# Substitutions in a minibinder against a Nocardia sigma factor

The target was a sigma factor from Nocardia, or possibly one domain of it. Its site was mostly helical, with short loops, and mixed nonpolar side chains with several arginines. The 72-residue binder faced it with its second and third helices and the loop between them.

Target sequence: MDGGTSALHRAVDAAARGDGDALGALLEQVRPFVTRYCRARLGTGPADAVATGICADLLTALPRFRESGGSFLAFAYRIASRTVADVLRRRGASSPEPLGELPESQREVLVLRLVLGLSADETARALHTTIGVVRVTQHRALDTLRTTLAA

Starting binder: LAERLARRLEAILSDGDGDRRRRRRELRALFLEVLNEIDDRFDESDDPPPDALRYIIEIILDFGEQFFDGGE

In silico complex, binder last:
Amino acid sequence: MDGGTSALHRAVDAAARGDGDALGALLEQVRPFVTRYCRARLGTGPADAVATGICADLLTALPRFRESGGSFLAFAYRIASRTVADVLRRRGASSPEPLGELPESQREVLVLRLVLGLSADETARALHTTIGVVRVTQHRALDTLRTTLAA
Amino acid sequence: LAERLARRLEAILSDGDGDRRRRRRELRALFLEVLNEIDDRFDESDDPPPDALRYIIEIILDFGEQFFDGGE
């Protein structure tokens, strides 16, 4: 009954020990998270293929996550964001508008908070910053988008 | 409120005969309303905005380049 975070961590533990049913259940829970991130950062065309690769990387990285002890969604974000950054760099591309216009910090806060639905605390942990910085950055990002959309 | 905004999104996307430029303006206006609602009600909240508002944002961003392909 308690939130999905506990159930997700139990699935991670079982999957890391090689439980195939737990592995499948973990993928079903994490794939939408990764796919949404990829669509926001890469656009819908390349997103599904890149998301599949990120999910595979997450499964390979489960032992390292267990050693780190942090939030699994923050861990997933870190792998996803690094992979997406590499994809954009290799292609010489930017994220689709309007996100492409935002400074990196504003874009990532918006995506984590508004697309992926992380709390301010979870977002701060994923970005290695404070809740206060997250809230200020969110406000600035919303203001930047409103200015862009009103033009 | 979120339900009303979601119905407005559905109406905009369902208008297959509508002028493309008009649909873009309506989507921009809708996006602004969603952003203002988030800023007004959720700016200082630890919790994320409601699922309904986030779904609207996700759909608008998925239409990104079509939605924001203005010139300069």
């Amino acid at each position: 009954m308690d939130g999905g975070t506990s159930a997700l961590h139990r699935a991670v533990d079982a999957a890391a020990r090689g439980d195939g049913d737990a592995l499948g259940a973990l993928l079903e829970q994490v794939r939408p998270f990764v796919t949404r991130y990829c669509r926001a950062r890469l656009g819908t065309g390349p997103a599904d293929a890149v998301a599949t690769g990120i999910c595979a990387d997450l499964l390979t990285a489960l032992p390292r996550f267990r050693e780190s002890g942090g939030s699994f969604l923050a861990f997933a974000y870190r792998i996803a964001s690094r992979t997406v950054a590499d994809v954009l760099r290799r292609r010489g591309a930017s994220s689709p508008e309007p996100l492409g216009e935002l400074p990196e910090s504003q874009r990532e806060v918006l995506v984590l908070r508004l697309v992926l639905g992380l709390s301010a605390d979870e977002t701060a942990r994923a970005l290695h910053t404070t809740i206060g910085v997250v809230r200020v950055t969110q406000h600035r990002a919303l203001d930047t988008l409103r200015t862009t959309l009103a033009a | 409120l979120a339900e009303r905004l979601a119905r407005r999104l559905e109406a905009i996307l369902s208008d297959g005969d509508g002028d493309r430029r008009r649909r873009r303006r309506e989507l921009r206006a809708l996006f602004l309303e969603v952003l203002n609602e988030i800023d007004d009600r959720f700016d200082e909240s630890d919790d994320p905005p409601p699922d309904a508002l986030r779904y609207i944002i996700e759909i608008i961003l998925d239409f990104g380049e079509q939605f924001f392909d203005g010139g300069e």

Nothing was tested at the bench; all structures and effects on binding were computed. Each step made substitutions in the best binder so far, called the template, and was compared with it.

## Step 1: asparagine 36 to serine

The binder's Asn36, in helix 2, only grazed the target's Arg146. With serine there, the binder was predicted to bind equally well. Ser36 made the same glancing contact, so little seemed to depend on it. The template was unchanged.

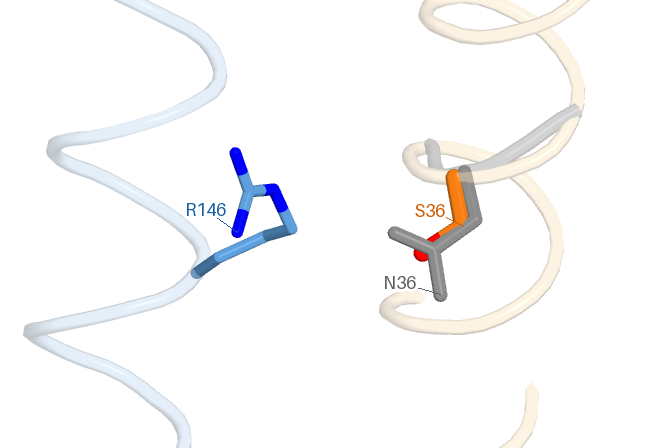
Asparagine 36 to serine beside the target's Arg146, with the old side chain gray, the new one orange and target residues blue. Here and below, any dashes link polar atoms that lie close in one sampled model; a bond that most other predictions lack is treated as absent in the text.

## Step 2: proline 49 to glutamine, arginine 54 to serine

The binder's loop residue Pro49 rested on the target's Leu114, and Arg54 in helix 3 lay against target Leu114 and Gly117. Against the template, this variant's predicted binding was worse, and it was dropped. It could not be placed reliably on the target. Small or polar replacements may have covered Leu114 poorly, but their effects could not be separated.

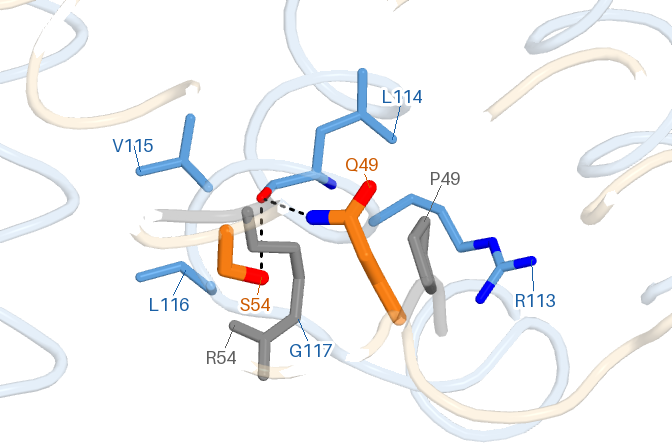
Proline 49 to glutamine and arginine 54 to serine, with target residues Arg113 to Gly117.

## Step 3: proline 49 to leucine, glutamate 58 to isoleucine

The binder's Pro49 touched target Leu114, while Glu58 in helix 3 formed a salt bridge with target Arg36. With both substitutions adopted, the target was expected to be held far more tightly, and this became the template.

Leu49 still met Leu114, and Ile58 lay against Arg36 without the charge pairing. The binder's Arg54 gained a hydrogen bond to the backbone of target Val115, while its Asp39 lost one to target His139. Added nonpolar surface probably outweighed the lost polar contacts, though neither substitution could be credited alone.

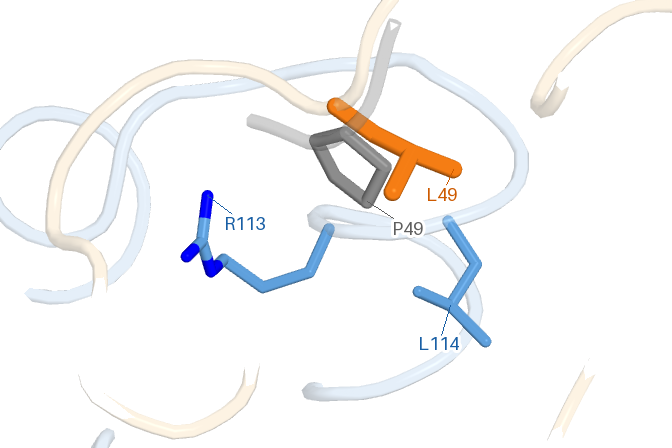
Proline 49 to leucine, with the target's Arg113 and Leu114.

## Step 4: aspartate 47 to glutamate

Asp47, in the binder's loop, made a backbone hydrogen bond with target Arg113. With glutamate in its place, predicted binding was about the same, and the template stayed. Glu47 kept the bond, which presumably did not depend on side-chain length.

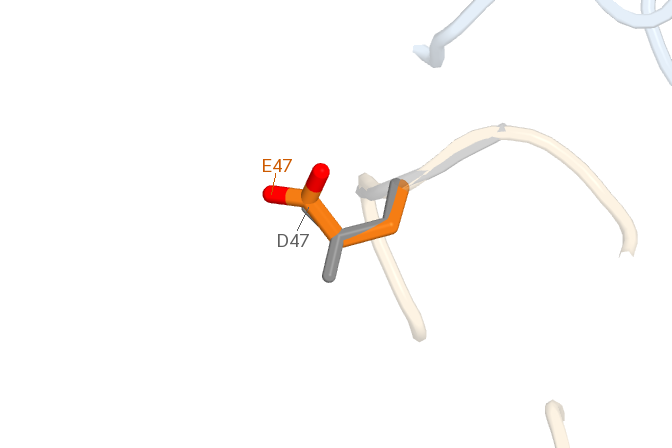
Aspartate 47 to glutamate, with no target residue near enough to be drawn.

## Step 5: leucine 35 to isoleucine, proline 48 to lysine

The binder's Leu35, in helix 2, packed against target Leu145 and Arg146, and its loop residue Pro48 against target Ser119. The variant's computed binding was judged equivalent, so the template was retained. Ile35 now touched target Leu142 and Leu145, and Lys48 still reached Ser119. One nonpolar contact appeared to have been traded for another.

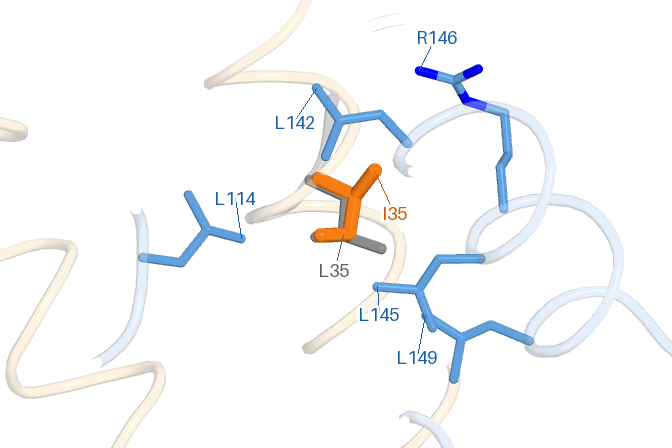
Leucine 35 to isoleucine, among the target's Leu114, Leu142, Leu145, Arg146 and Leu149.

## Step 6: aspartate 47 to isoleucine

The binder's Asp47 had its backbone hydrogen bond with target Arg113. With isoleucine adopted, the target was expected to be held more weakly, and the substitution was discarded. Ile47 only brushed Arg113, and backbone bonds from binder Ser45 to Arg113 and from binder Asp46 to target Ala120 also disappeared. A side chain branched next to the backbone may have distorted the loop.

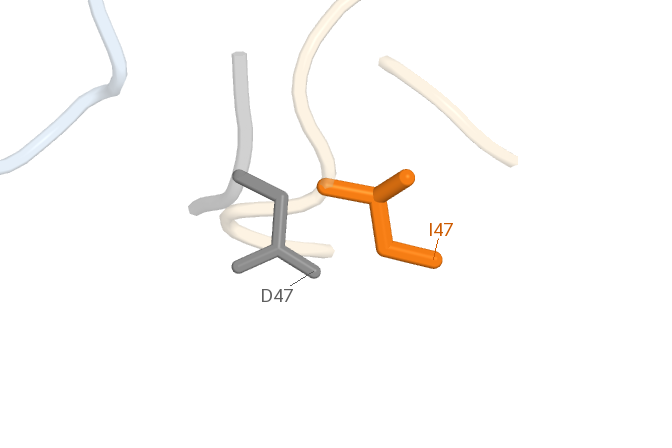
Aspartate 47 to isoleucine, with no target residue within drawing range.

## Step 7: arginine 54 to tryptophan, phenylalanine 68 to leucine

The binder's Arg54 lay on target Leu114 and Val115 and hydrogen-bonded to the Val115 backbone. Its Phe68, late in helix 3, covered target Glu97 and Pro98. With both replaced, the binder was predicted to bind far worse, and the pair was rejected. No dependable bound structure emerged. A bulky ring at 54, reduced coverage at 68, or both could have been responsible.

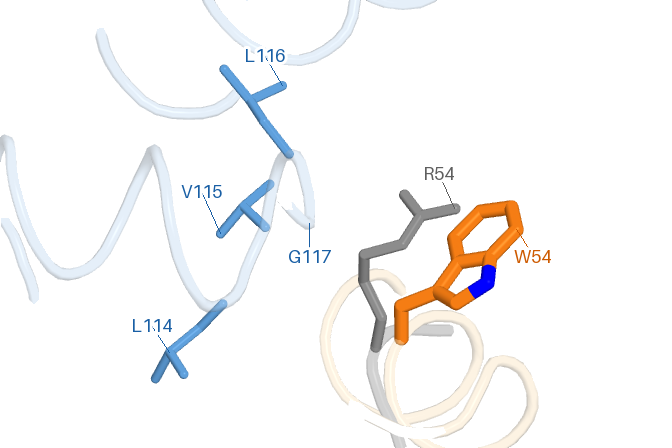
Arginine 54 to tryptophan, with the variant laid onto the earlier design's pose beside target residues Leu114 to Gly117.

## Step 8: isoleucine 57 to valine

Ile57, in the binder's helix 3, packed against target Leu114. The valine variant's computed binding was judged better, and it became the template.

Val57 kept that contact with one less carbon. In helix 2, the binder's Ile38 and Asp39 gained contact with target Leu142, and its Phe42 with target Arg113, although some polar contacts elsewhere were lost. The smaller side chain may have let helix 2 settle closer to the target.

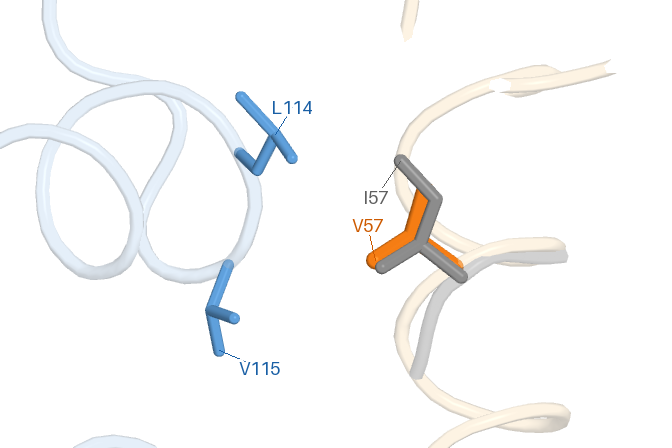
Isoleucine 57 to valine, with the target's Leu114 and Val115.

## Step 9: leucine 49 to glutamate, leucine 61 to methionine

The binder's Leu49 sat on target Leu114, and Leu61 in helix 3 on target Pro98 and Leu99. With these substitutions, the target was expected to be held far more weakly, so the template stood.

Glu49 gained a salt bridge with target Arg113 and a hydrogen bond to target Gln138. Met61 touched target Leu99 and Val115 but left Pro98. The new polar contacts may not have repaid the cost of placing a charge against Leu114, or the shift at 61 may have been the problem.

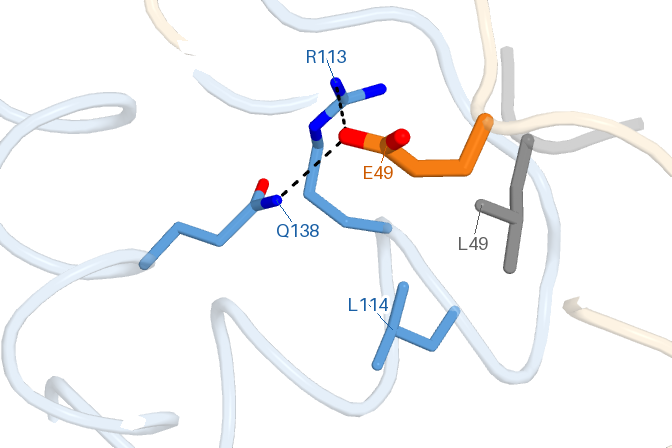
Leucine 49 to glutamate, with the target's Arg113, Leu114 and Gln138.

## Step 10: aspartate 46 to isoleucine

The binder's loop residue Asp46 lay against target Ala120, shared a backbone-to-backbone hydrogen bond with it, and formed a salt bridge with target Arg135. With isoleucine there, predicted binding was far worse, and the variant was dropped. Ile46 kept the Ala120 contacts but lost the salt bridge, and binder Phe42 came away from target Leu114 and Gln138. The acid had probably helped anchor this region.

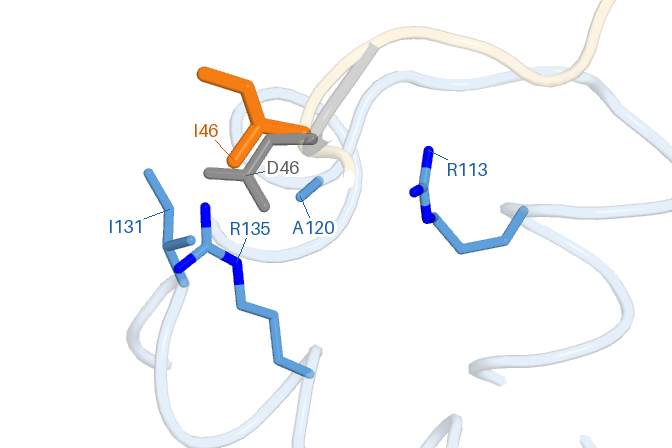
Aspartate 46 to isoleucine, with the target's Arg113, Ala120, Ile131 and Arg135.

## Step 11: aspartate 46 to glycine, leucine 61 to phenylalanine

The binder's Asp46 engaged target Ala120 and Arg135, and its Leu61 target Pro98 and Leu99. Compared with the template, this variant's modelled binding was far worse, and it was set aside. Gly46 kept only the backbone bond to Ala120, while Phe61 added contact with target Val115. The missing salt bridge was a plausible cause, though the larger ring could also have contributed.

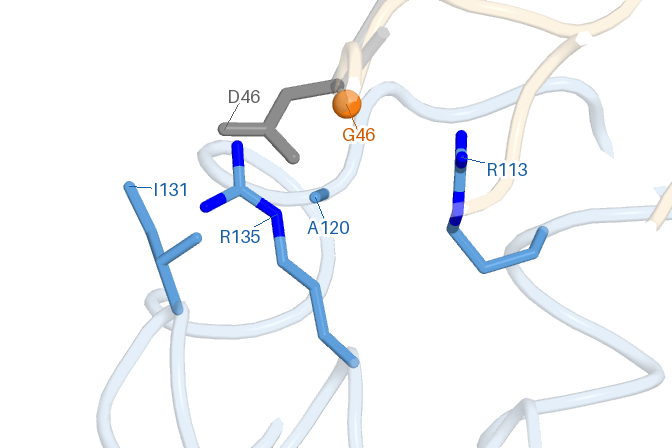
Aspartate 46 to glycine, with the target's Arg113, Ala120, Ile131 and Arg135.

## Step 12: aspartate 47 to glutamate, leucine 61 to lysine

The binder's Asp47 made its backbone bond with target Arg113, and Leu61 covered target Pro98 and Leu99. With both substitutions adopted, the target was expected to be held far more weakly, and the template was kept. The binding arrangement became too uncertain to read. Since Glu47 alone had been neutral on an earlier template, the likelier cause was lysine's charge on a nonpolar patch.

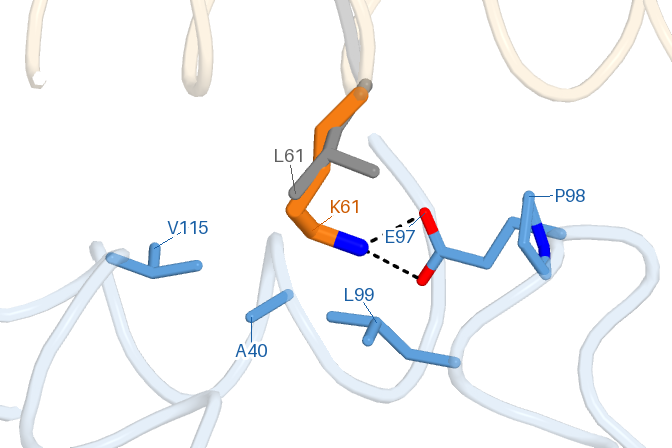
Leucine 61 to lysine, with the target's Ala40, Glu97, Pro98, Leu99 and Val115.

## Step 13: aspartate 46 to asparagine

The binder's Asp46 touched target Ala120 and paired with target Arg135. With asparagine instead, the binder was predicted to bind worse, so the template remained. Asn46 preserved the Ala120 contacts but not the salt bridge. Because the two side chains are nearly the same shape, this was the clearest sign that the charge mattered. The milder loss than with isoleucine suggested that shape or polarity counted too.

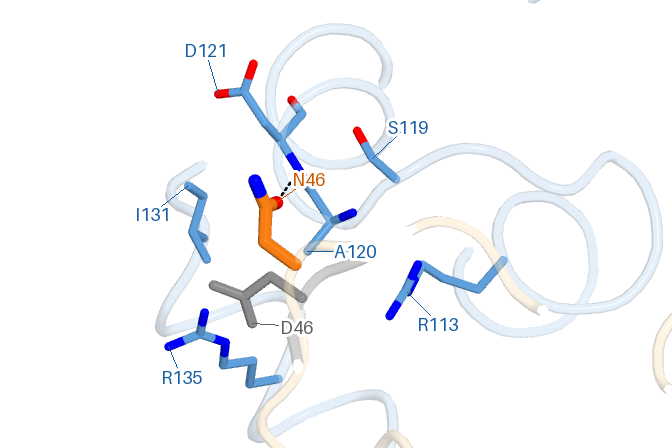
Aspartate 46 to asparagine, with the target's Arg113, Ser119, Ala120, Asp121, Ile131 and Arg135.

## Step 14: leucine 32 to isoleucine, isoleucine 38 to alanine

In the binder's helix 2, Leu32 packed against target Arg146 and Leu149, and Ile38 against target Leu114 and Leu142. The variant's computed binding was judged better, and it became the template.

Ile32 kept its partners and added target Ala150, while Ala38 only skimmed Leu114. The binder's Leu35 picked up Leu142 and its Asn36 hydrogen-bonded to Arg146, though its Arg54 and Val57 left Leu114. Helix 2 may have seated better along the target's last helix, through either substitution or both.

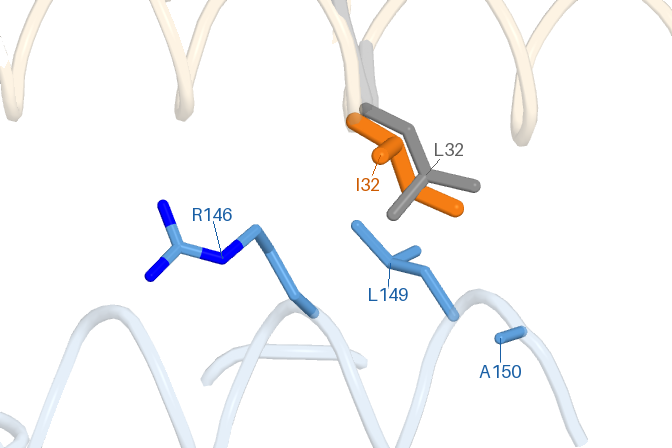
Leucine 32 to isoleucine, with the target's Arg146, Leu149 and Ala150.

## Step 15: asparagine 36 to phenylalanine, glutamate 65 to glutamine

The binder's Asn36 hydrogen-bonded to target Arg146. Glu65, in helix 3, lay against target Gly43 and Thr44 and hydrogen-bonded to the latter. With the pair adopted, the target was expected to be held about as tightly, and the template stayed. Phe36 rested on Arg146, while Gln65 only loosely approached Gly43, Thr44 and target Pro96. Either the lost bonds were worth little, or new contacts offset them, including a restored bond from binder Asp39 to target His139.

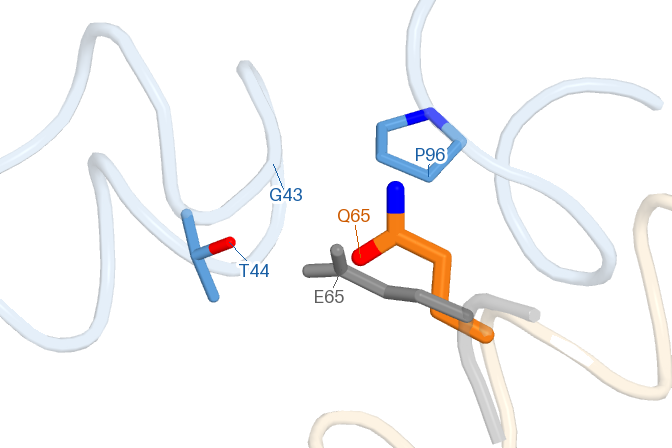
Glutamate 65 to glutamine, with the target's Gly43, Thr44 and Pro96.

## Step 16: aspartate 47 to glycine, aspartate 62 to glutamate

The binder's Asp47 made a backbone bond with target Arg113, and Asp62 in helix 3 paired with target Arg36 and touched target Thr44. With both changed, predicted binding was about equal, and neither was carried forward. Gly47 kept the backbone bond, suggesting that the side chain was dispensable. Glu62 added a salt bridge to target Arg39, perhaps too exposed to water to help.

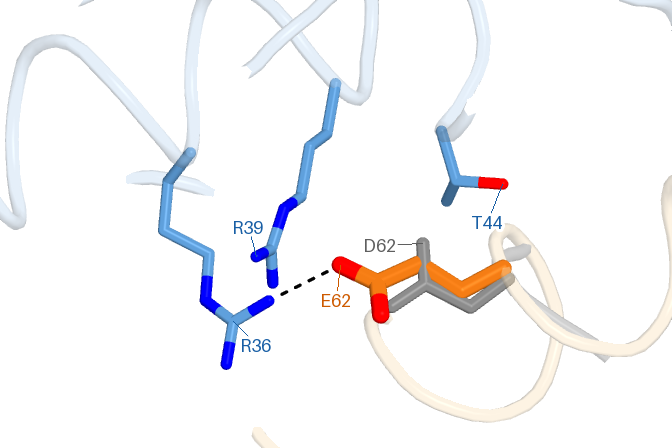
Aspartate 62 to glutamate, with the target's Arg36, Arg39 and Thr44.

## Step 17: arginine 54 to glutamine

The binder's Arg54 lay against target Val115 and hydrogen-bonded to its backbone. The glutamine variant's modelled binding was judged equivalent, leaving the template in place. Gln54 reproduced both contacts, so reach and hydrogen bonding seemed to matter more than positive charge.

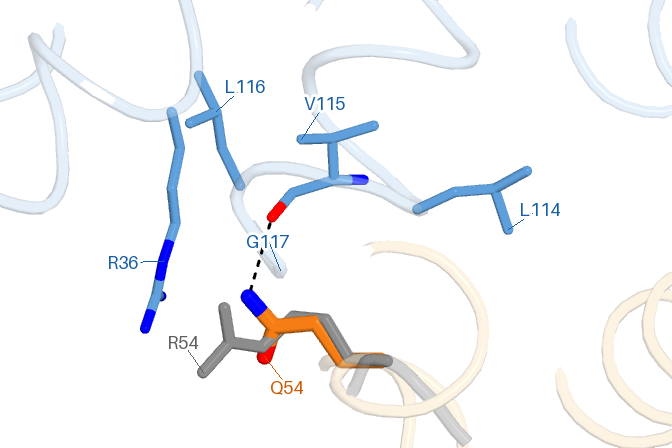
Arginine 54 to glutamine, with the target's Arg36 and Leu114 to Gly117.

## The final design

The best design came from step 14. It carried leucine 32 to isoleucine, isoleucine 38 to alanine, proline 49 to leucine, isoleucine 57 to valine and glutamate 58 to isoleucine. Its interface was modelled with confidence, and it was predicted to bind far better than the starting binder.

Final binder: LAERLARRLEAILSDGDGDRRRRRRELRALFIEVLNEADDRFDESDDPLPDALRYIVIIILDFGEQFFDGGE

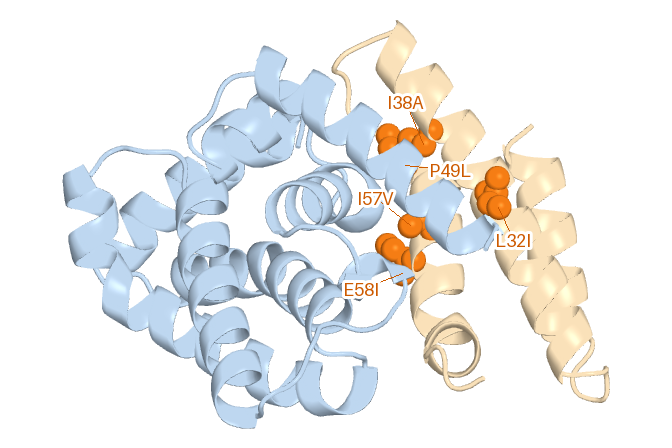
The whole final complex, with the target pale blue, the binder pale orange and side chains that differ from the start as orange spheres.

## What the target wanted from a binder

The predictions favored nonpolar packing along both helices. Binder Phe31, Ile32 and Leu35 together covered target Leu142, Leu145 and Leu149, and binder Phe42 and Leu49 met target Leu114. Binder Leu61 and Phe68 lay over target Pro98, and Ile58 against target Arg36. Every variant replacing Leu61 fared much worse, though each carried a second substitution. More bulk was not always preferred: valine was favored at binder position 57, and alanine at 38 together with isoleucine at 32.

Among polar contacts, the predictions most clearly favored aspartate at binder position 46, facing target Arg135. Arginine or glutamine at 54 could bond to the target's Val115 backbone, while position 47 tolerated side chains that preserved the loop's backbone bonds.

The predictions argued against removing the charge at 46 or placing isoleucine at 47. Less certainly, they disfavored polar residues at 49, a charge at 61, and serine or tryptophan at 54. Variants that added a salt bridge showed no predicted gain in binding.